Designing a minibinder against Q9VHN3

The target is the protein with UniProt accession Q9VHN3.

Target sequence: MDPDDDLVLENEAEEIERLQLPEELKKPIDPEEEDERVARIEFNCSGCEMHEMVHYFGRKPPFALGVIYPEDNYVMRDPFQPPPPRWQSKPEYYIAMGTKCSICSKTVCKDPGCSFYYTASFCLPCGKEELKNWPPEAQARIRKQMSVSQGRQT

Starting minibinder, 83 residues: SDEDLQKLEEQIERLEQRLREIKEQLERGDKETVEKLLDMLYEIFELAMKIAKETGDPEMLWKLFDLLFRAYRLLKQAKRMEE

In silico complex, binder last:
């Protein structure tokens, strides 16, 4: 029951043609956009040795669809794949690396051994002082989270 | 709906458990973890995009962004072990 296998040659040719992208789609079209794709912001975690060059710092990265972070975040565009061609309208892959501590403004990554979040982000030293002011249930949860991450020294 | 939100929360929990399992495999020196972590990064990101579009639930988005970062950190570790 495969009478259609021989009749879809034009559809197969269209699929093949779609797989062969034009050369100009591999290049930045606009110098201003090319500048935005360059990772110029240095991210250095004060709590560990995480170091990356990232593309954006703020709440509303222009390459993130409809997402507003509750705090300024250091955001890195996909480091594993080339950016999608503009004509494809594919979502870009990105990673939020970390933020600034709400008390001391030191840069910290999202690793539980470096920072934690309760209404705002805190480095561990500042968060331990603020933790005392929180409801007992929140204190217990965050202390447990910190205890588990301290077991990860590797 | 509430039913849809509960299913999304269950997906997040499954991803968290899988990440813990992969982390244990990596700590044992299992060299097959890079591909698993790349698959997880992609899956976590797609779920975050879905949640951002359908519900915008900030708590779930925060969980997914944290999970994505943890998977990325493990992927870097796994790639170093391939050397």
């Amino acid at each position: 029951m495969d009478p259609d296998d021989d009749l879809v040659l034009e559809n197969e040719a269209e699929e093949i043609e779609r797989l062969q992208l034009p050369e100009e789609l591999k290049k930045p079209i606009d110098p201003e956009e090319e500048d935005e794709r360059v990772a110029r912001i240095e991210f250095n975690c004060s709590g560990c040795e995480m170091h990356e060059m990232v593309h954006y710092f703020g709440r509303k990265p222009p390459f993130a669809l409809g997402v507003i972070y509750p705090e300024d975040n250091y955001v890195m565009r996909d480091p594993f794949q080339p950016p999608p061609p503009r004509w494809q309208s594919k979502p870009e892959y990105y990673i939020a690396m970390g933020t600034k501590c709400s008390i001391c403004s030191k840069t910290v990554c999202k690793d539980p051994g470096c920072s934690f979040y309760y209404t705002a982000s805190f480095c561990l030293p500042c968060g331990k002082e603020e933790l005392k002011n929180w409801p007992p249930e929140a204190q217990a949860r965050i202390r447990k989270q910190m205890s588990v991450s301290q077991g990860r020294q590797t | 709906s509430d039913e849809d939100l509960q299913k999304l929360e269950e997906q997040i929990e499954r991803l968290e458990q899988r990440l813990r399992e992969i982390k244990e495999q990596l700590e044992r020196g299992d060299k097959e973890t890079v591909e698993k972590l790349l698959d997880m990064l992609y899956e976590i990101f797609e779920l975050a995009m879905k949640i951002a579009k359908e519900t915008g639930d900030p708590e779930m988005l925060w969980k997914l962004f944290d999970l994505l970062f943890r998977a990325y950190r493990l992927l870097k570790q796994a790639k170093r072990m391939e050397e």

The site consists mostly of strands and loops, with hydrophobic target residues such as M50, F80, I95 and M97 alongside charged E52, K110 and D111. The binder meets it with its second and third helices. All structures and effects here come from computing and comparing predictions, not from measurement. Each mutant alters the working design, the best binder so far.

On binder helix 3, D66 forms a salt bridge with target K110, while F69 lies against target M50, M97, C109, K110 and D111. Does D66→E + F69→W weaken or strengthen the association?

Result: It is predicted to strengthen it, and this mutant becomes the working design. W69 keeps the same partners, E66 trades the salt bridge for contact with target P112, and binder E59 gains a salt bridge with target R141. This comparison cannot assign the gain to either mutation.

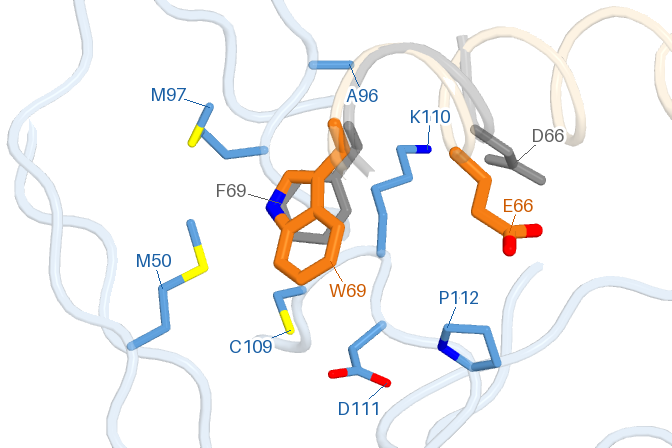
D66→E + F69→W near target M50, M97, K110 and P112, with old side chains gray, new ones orange and target residues blue. Only one of the repeated predictions is pictured each time, with dashes for its possible hydrogen bonds; the discussion ignores those that don't recur across predictions.

Binder E66 now touches target P112, and W69 covers the target's M50 and M97 patch. Would the binder bind better or worse after E66→L + W69→F?

Result: Far worse, by prediction, so neither is kept. The binder can no longer be placed reliably, leaving no contacts to interpret. Losing the acidic side chain may be responsible, though both positions change together.

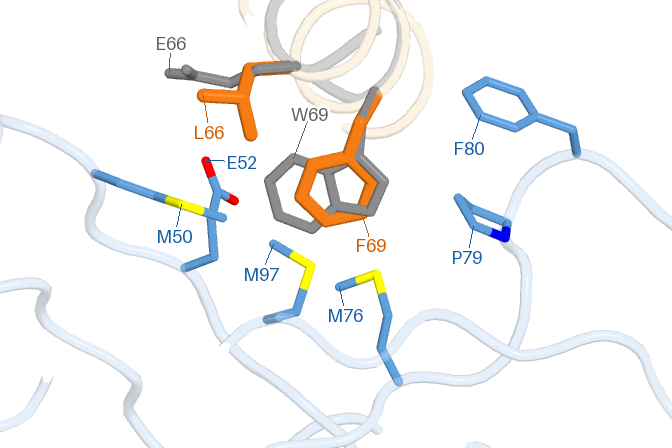
E66→L + W69→F, with the old binder overlaid on the new pose near target M50, E52, F80 and M97.

Binder F65, on helix 3, rests against target Y69, A96 and K110, a turn from binder W69 on its patch. What is the verdict on F65→M + W69→F: tighter, looser or the same?

Result: About the same in the prediction, and the working design stands. Both new residues keep their predecessors' partners, although binder Y42 loses its hydrogen bond to target D78. Flexible methionine may replace the ring adequately, or the mutations may offset each other.

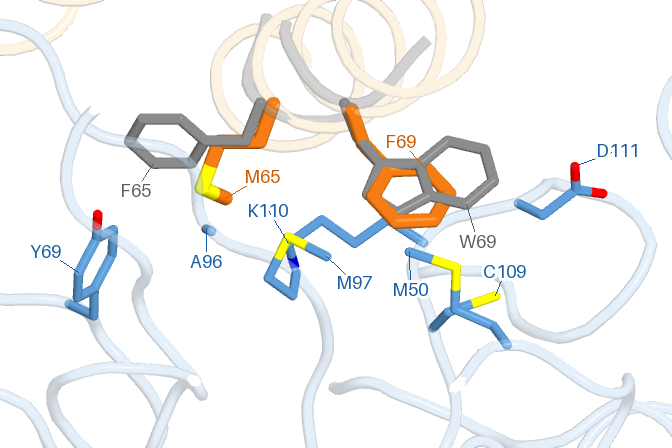
F65→M + W69→F beside target M50, Y69, A96, M97 and K110.

Binder W69 still contacts target M50, M97, C109, K110 and D111. What happens to binding with W69→F alone?

Result: Predicted binding goes up, and the mutation is kept. F69 reaches the same residues, and binder R73 gains a salt bridge with target D111. The smaller ring probably fills the patch with less crowding. The working design now differs from the start only by D66→E, which points to glutamate as the source of the earlier gain.

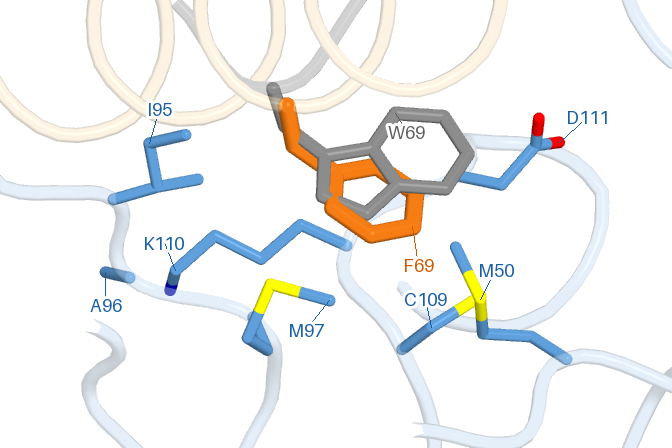
W69→F against target M50, M97, C109, K110 and D111.

Binder E66 sits against target P112. Does E66→W weaken or strengthen the association?

Result: It greatly weakens the predicted association, so E66 stays. As with the leucine-containing mutant, no dependable binding arrangement emerges. Both aspartate and glutamate support one, suggesting that this position near target K110 suits an acidic side chain over a hydrophobic one.

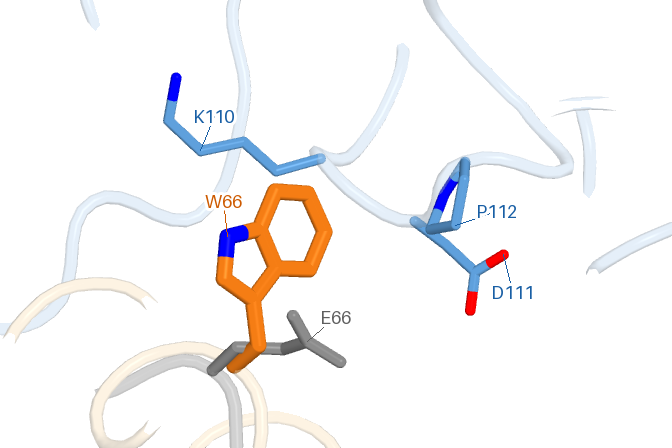
E66→W, with the old binder overlaid on the new pose near target K110, D111 and P112.

On helix 2, binder Y42 hydrogen-bonds to target D78 and touches target Q81 and Y93. Would the binder bind better or worse after Y42→W?

Result: Worse, the prediction suggests, and Y42 remains. Tryptophan contacts target P91 and Y93 but leaves D78 and Q81, while binder E46 loses its hydrogen bond to target Y93. The bulkier ring, lacking a hydroxyl, seems to disturb this polar network.

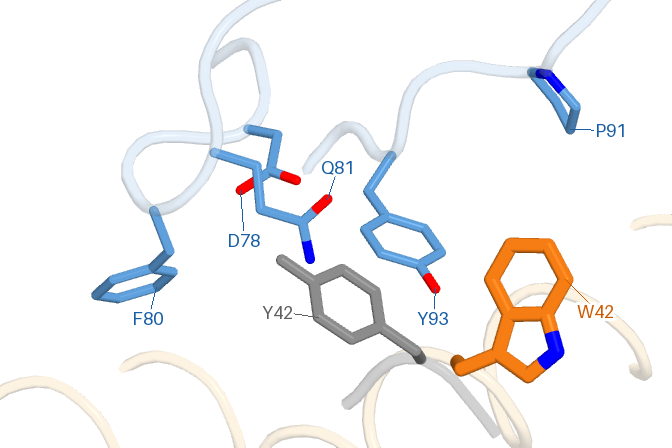
Y42→W among target D78, Q81, P91 and Y93.

Binder L68, on helix 3, leans on target I95. Is binding tighter, looser or the same with L68→M?

Result: Slightly tighter, as computed, and M68 joins the working design. Its partner is still target I95, so the contacts do not explain the small gain.

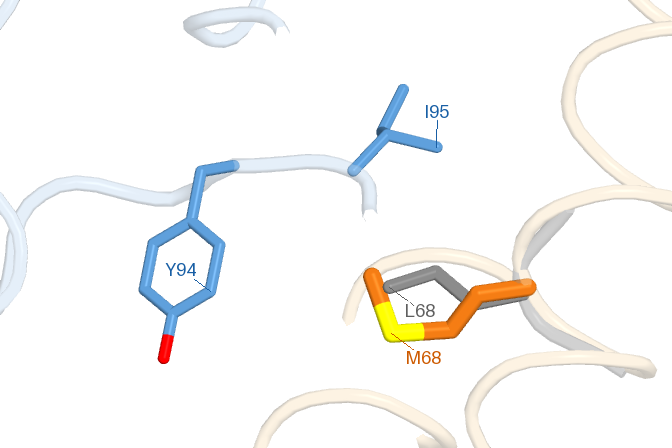
L68→M beside target Y94 and I95.

On helix 3, binder L61 has no lasting contact with the target, while M68 touches target I95. What happens to binding with L61→I + M68→L?

Result: It is expected to stay put, and neither mutation is adopted. I61 also lacks a partner, and L68 meets target I95. Binder F65 and Y72 pick up target V67 and M50, respectively, while binder L38 and L41 leave target F80, perhaps an even exchange.

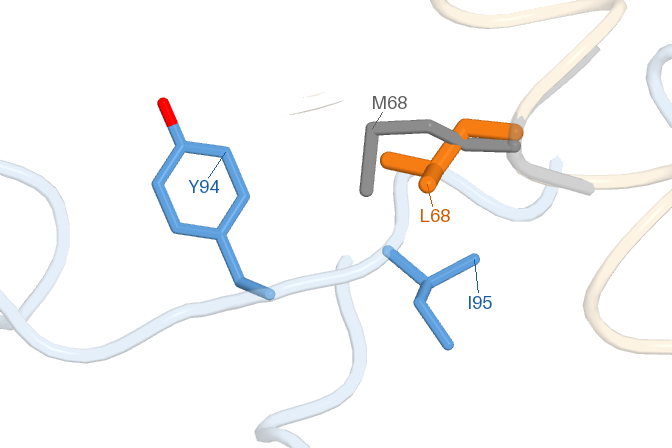
M68→L beside target Y94 and I95.

Along helix 3 from M68 and its partner, target I95, binder Y72 hydrogen-bonds to target E52 and nestles against target M76, F80, I95 and M97. Does M68→L + Y72→W weaken or strengthen the association?

Result: It is predicted to do neither, so the working design is unchanged. L68 holds target I95. W72 keeps the hydrophobic partners and adds packing against target M50 and E52, but loses the hydrogen bond. Broader packing may compensate for that loss.

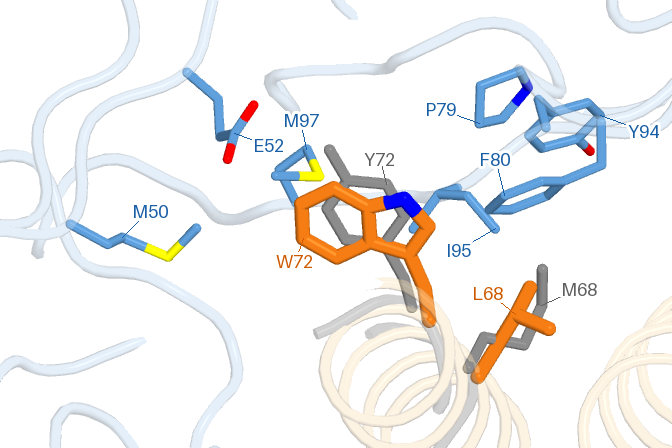
M68→L + Y72→W near target M50, E52, F80, I95 and M97.

With binder L61 still lacking a steady partner and M68 on target I95, would binding be better or worse after L61→M + M68→L?

Result: Neither, as modelled binding is similar, and the mutant is set aside. L68 retains target I95, and M61 finds no regular contact. Position 61 appears to contribute little directly, whether leucine, isoleucine or methionine.

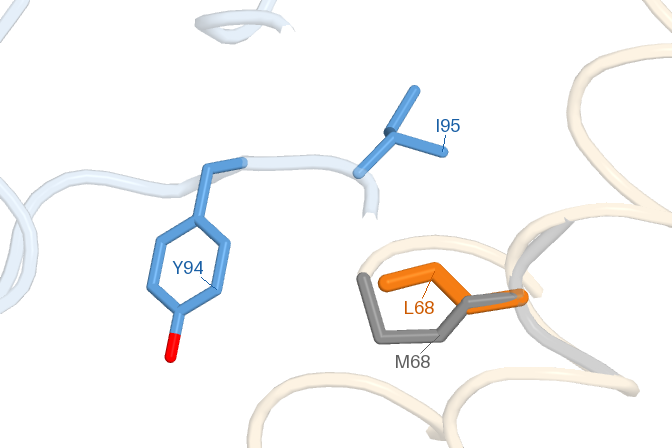
M68→L next to target Y94 and I95.

Early in helix 3, binder W62 contacts target K110, F116 and Y117, while M68 remains on target I95. What is the verdict on W62→L + M68→L: tighter, looser or the same?

Result: Predicted binding is about the same, and neither is carried forward. L62 keeps only target Y117, and L68 stays on target I95. The binder shifts, bringing its R73 against target C48, so new contacts may make up for the missing ring.

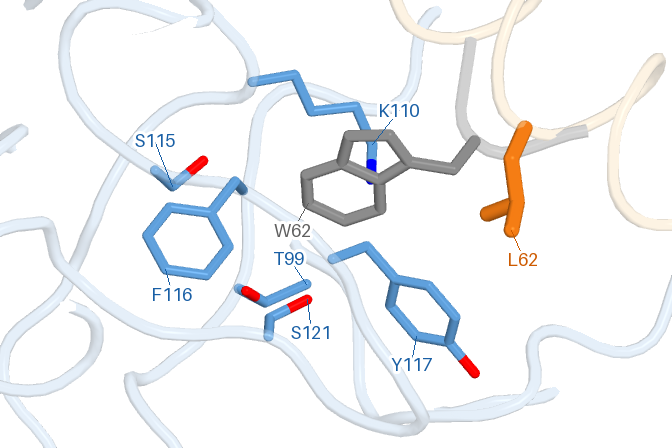
W62→L near target K110, F116 and Y117.

Binder L41 on helix 2 touches target F80. On helix 3, W62 meets target K110, F116 and Y117, M68 meets target I95, K76 forms a salt bridge with target E52, and Q77 has no consistent partner. What happens to binding with L41→M + W62→Y + M68→I + K76→R + Q77→R?

Result: It is predicted to rise slightly, and all five enter the working design. M41 spans target F80 and I95. Y62 lies against target P70, E71 and Y117 and hydrogen-bonds to target E71 and N73. I68 and R76 preserve the earlier contacts, and R77 remains unengaged. The added packing and hydrogen bonds plausibly help, but no single mutation can be credited.

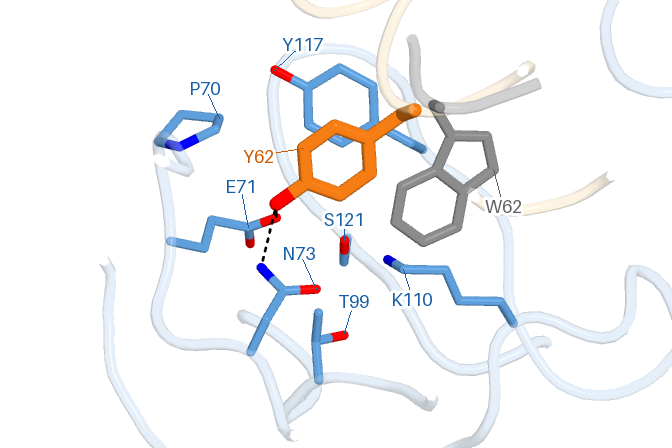
W62→Y among target P70, E71, N73, K110 and Y117.

Binder E46 on helix 2 touches and hydrogen-bonds to target Y93, whereas K63 on helix 3 makes no persistent contact. Does E46→I + K63→Y weaken or strengthen the association?

Result: It weakens the modelled association, and both are dropped. Neither new residue engages the target steadily, and binder Y42 loses target D78 and Q81. Isoleucine's side chain cannot hydrogen-bond, making it the likelier cause, although its effect is not isolated.

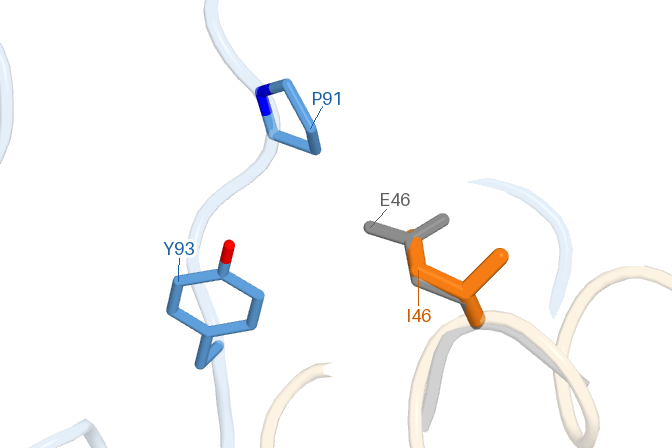
E46→I near target P91 and Y93.

Binder Y42 hydrogen-bonds to target D78 and Q81, Y72 does so to target E52, and L75 on helix 3 rests on target F80. Would the binder bind better or worse after Y42→R + Y72→F + L75→Y?

Result: Worse, according to the prediction, so the working design stays. R42 touches only target Y93, F72 keeps much of the hydrophobic packing but cannot bond to target E52, and Y75 still meets target F80. The lost tyrosine hydrogen bonds are a likely reason, though the mutations cannot be separated.

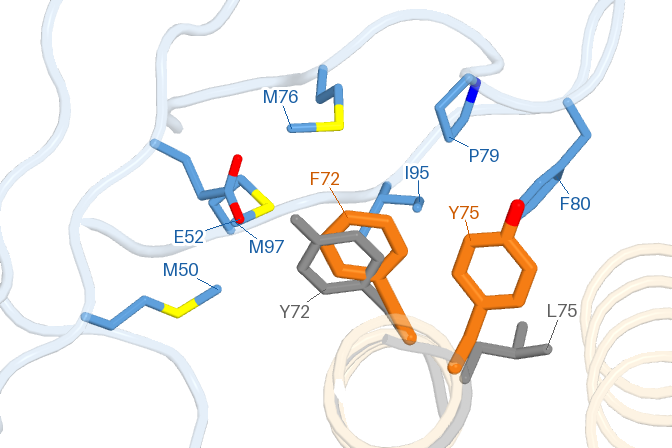
Y72→F + L75→Y near target E52, M76, P79, F80 and I95.

The best design overall carries L41→M + W62→Y + D66→E + L68→I + K76→R + Q77→R. It is predicted to bind far better than the start, with a confidently modelled interface.

Final sequence: SDEDLQKLEEQIERLEQRLREIKEQLERGDKETVEKLLDMMYEIFELAMKIAKETGDPEMLYKLFELIFRAYRLLRRAKRMEE

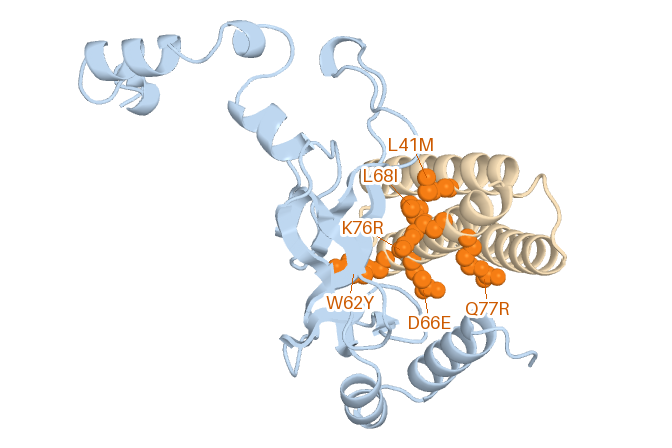
The final complex, with the target pale blue, the binder pale orange and side chains that differ from the start as orange spheres.

For this target, the predictions favor a hydrophobic center: binder L38, M41 and L75 on target F80, an aliphatic side chain or methionine at 68 on target I95, and phenylalanine rather than tryptophan at 69 against target M50 and M97. At binder position 72, tyrosine combines packing with a hydrogen bond to target E52, though tryptophan appears tolerated.

Around that center, they favor polar partners: binder Y42 for target D78 and Q81, E46 for target Y93, and basic residues at 73 and 76 for target D111 and E52. Binder position 62 seems more permissive, with tyrosine offering hydrogen bonds, while 66 does best as glutamate. The predictions argue against disrupting the hydrogen bonds of binder Y42 and E46 and, most strongly, against a hydrophobic side chain at 66.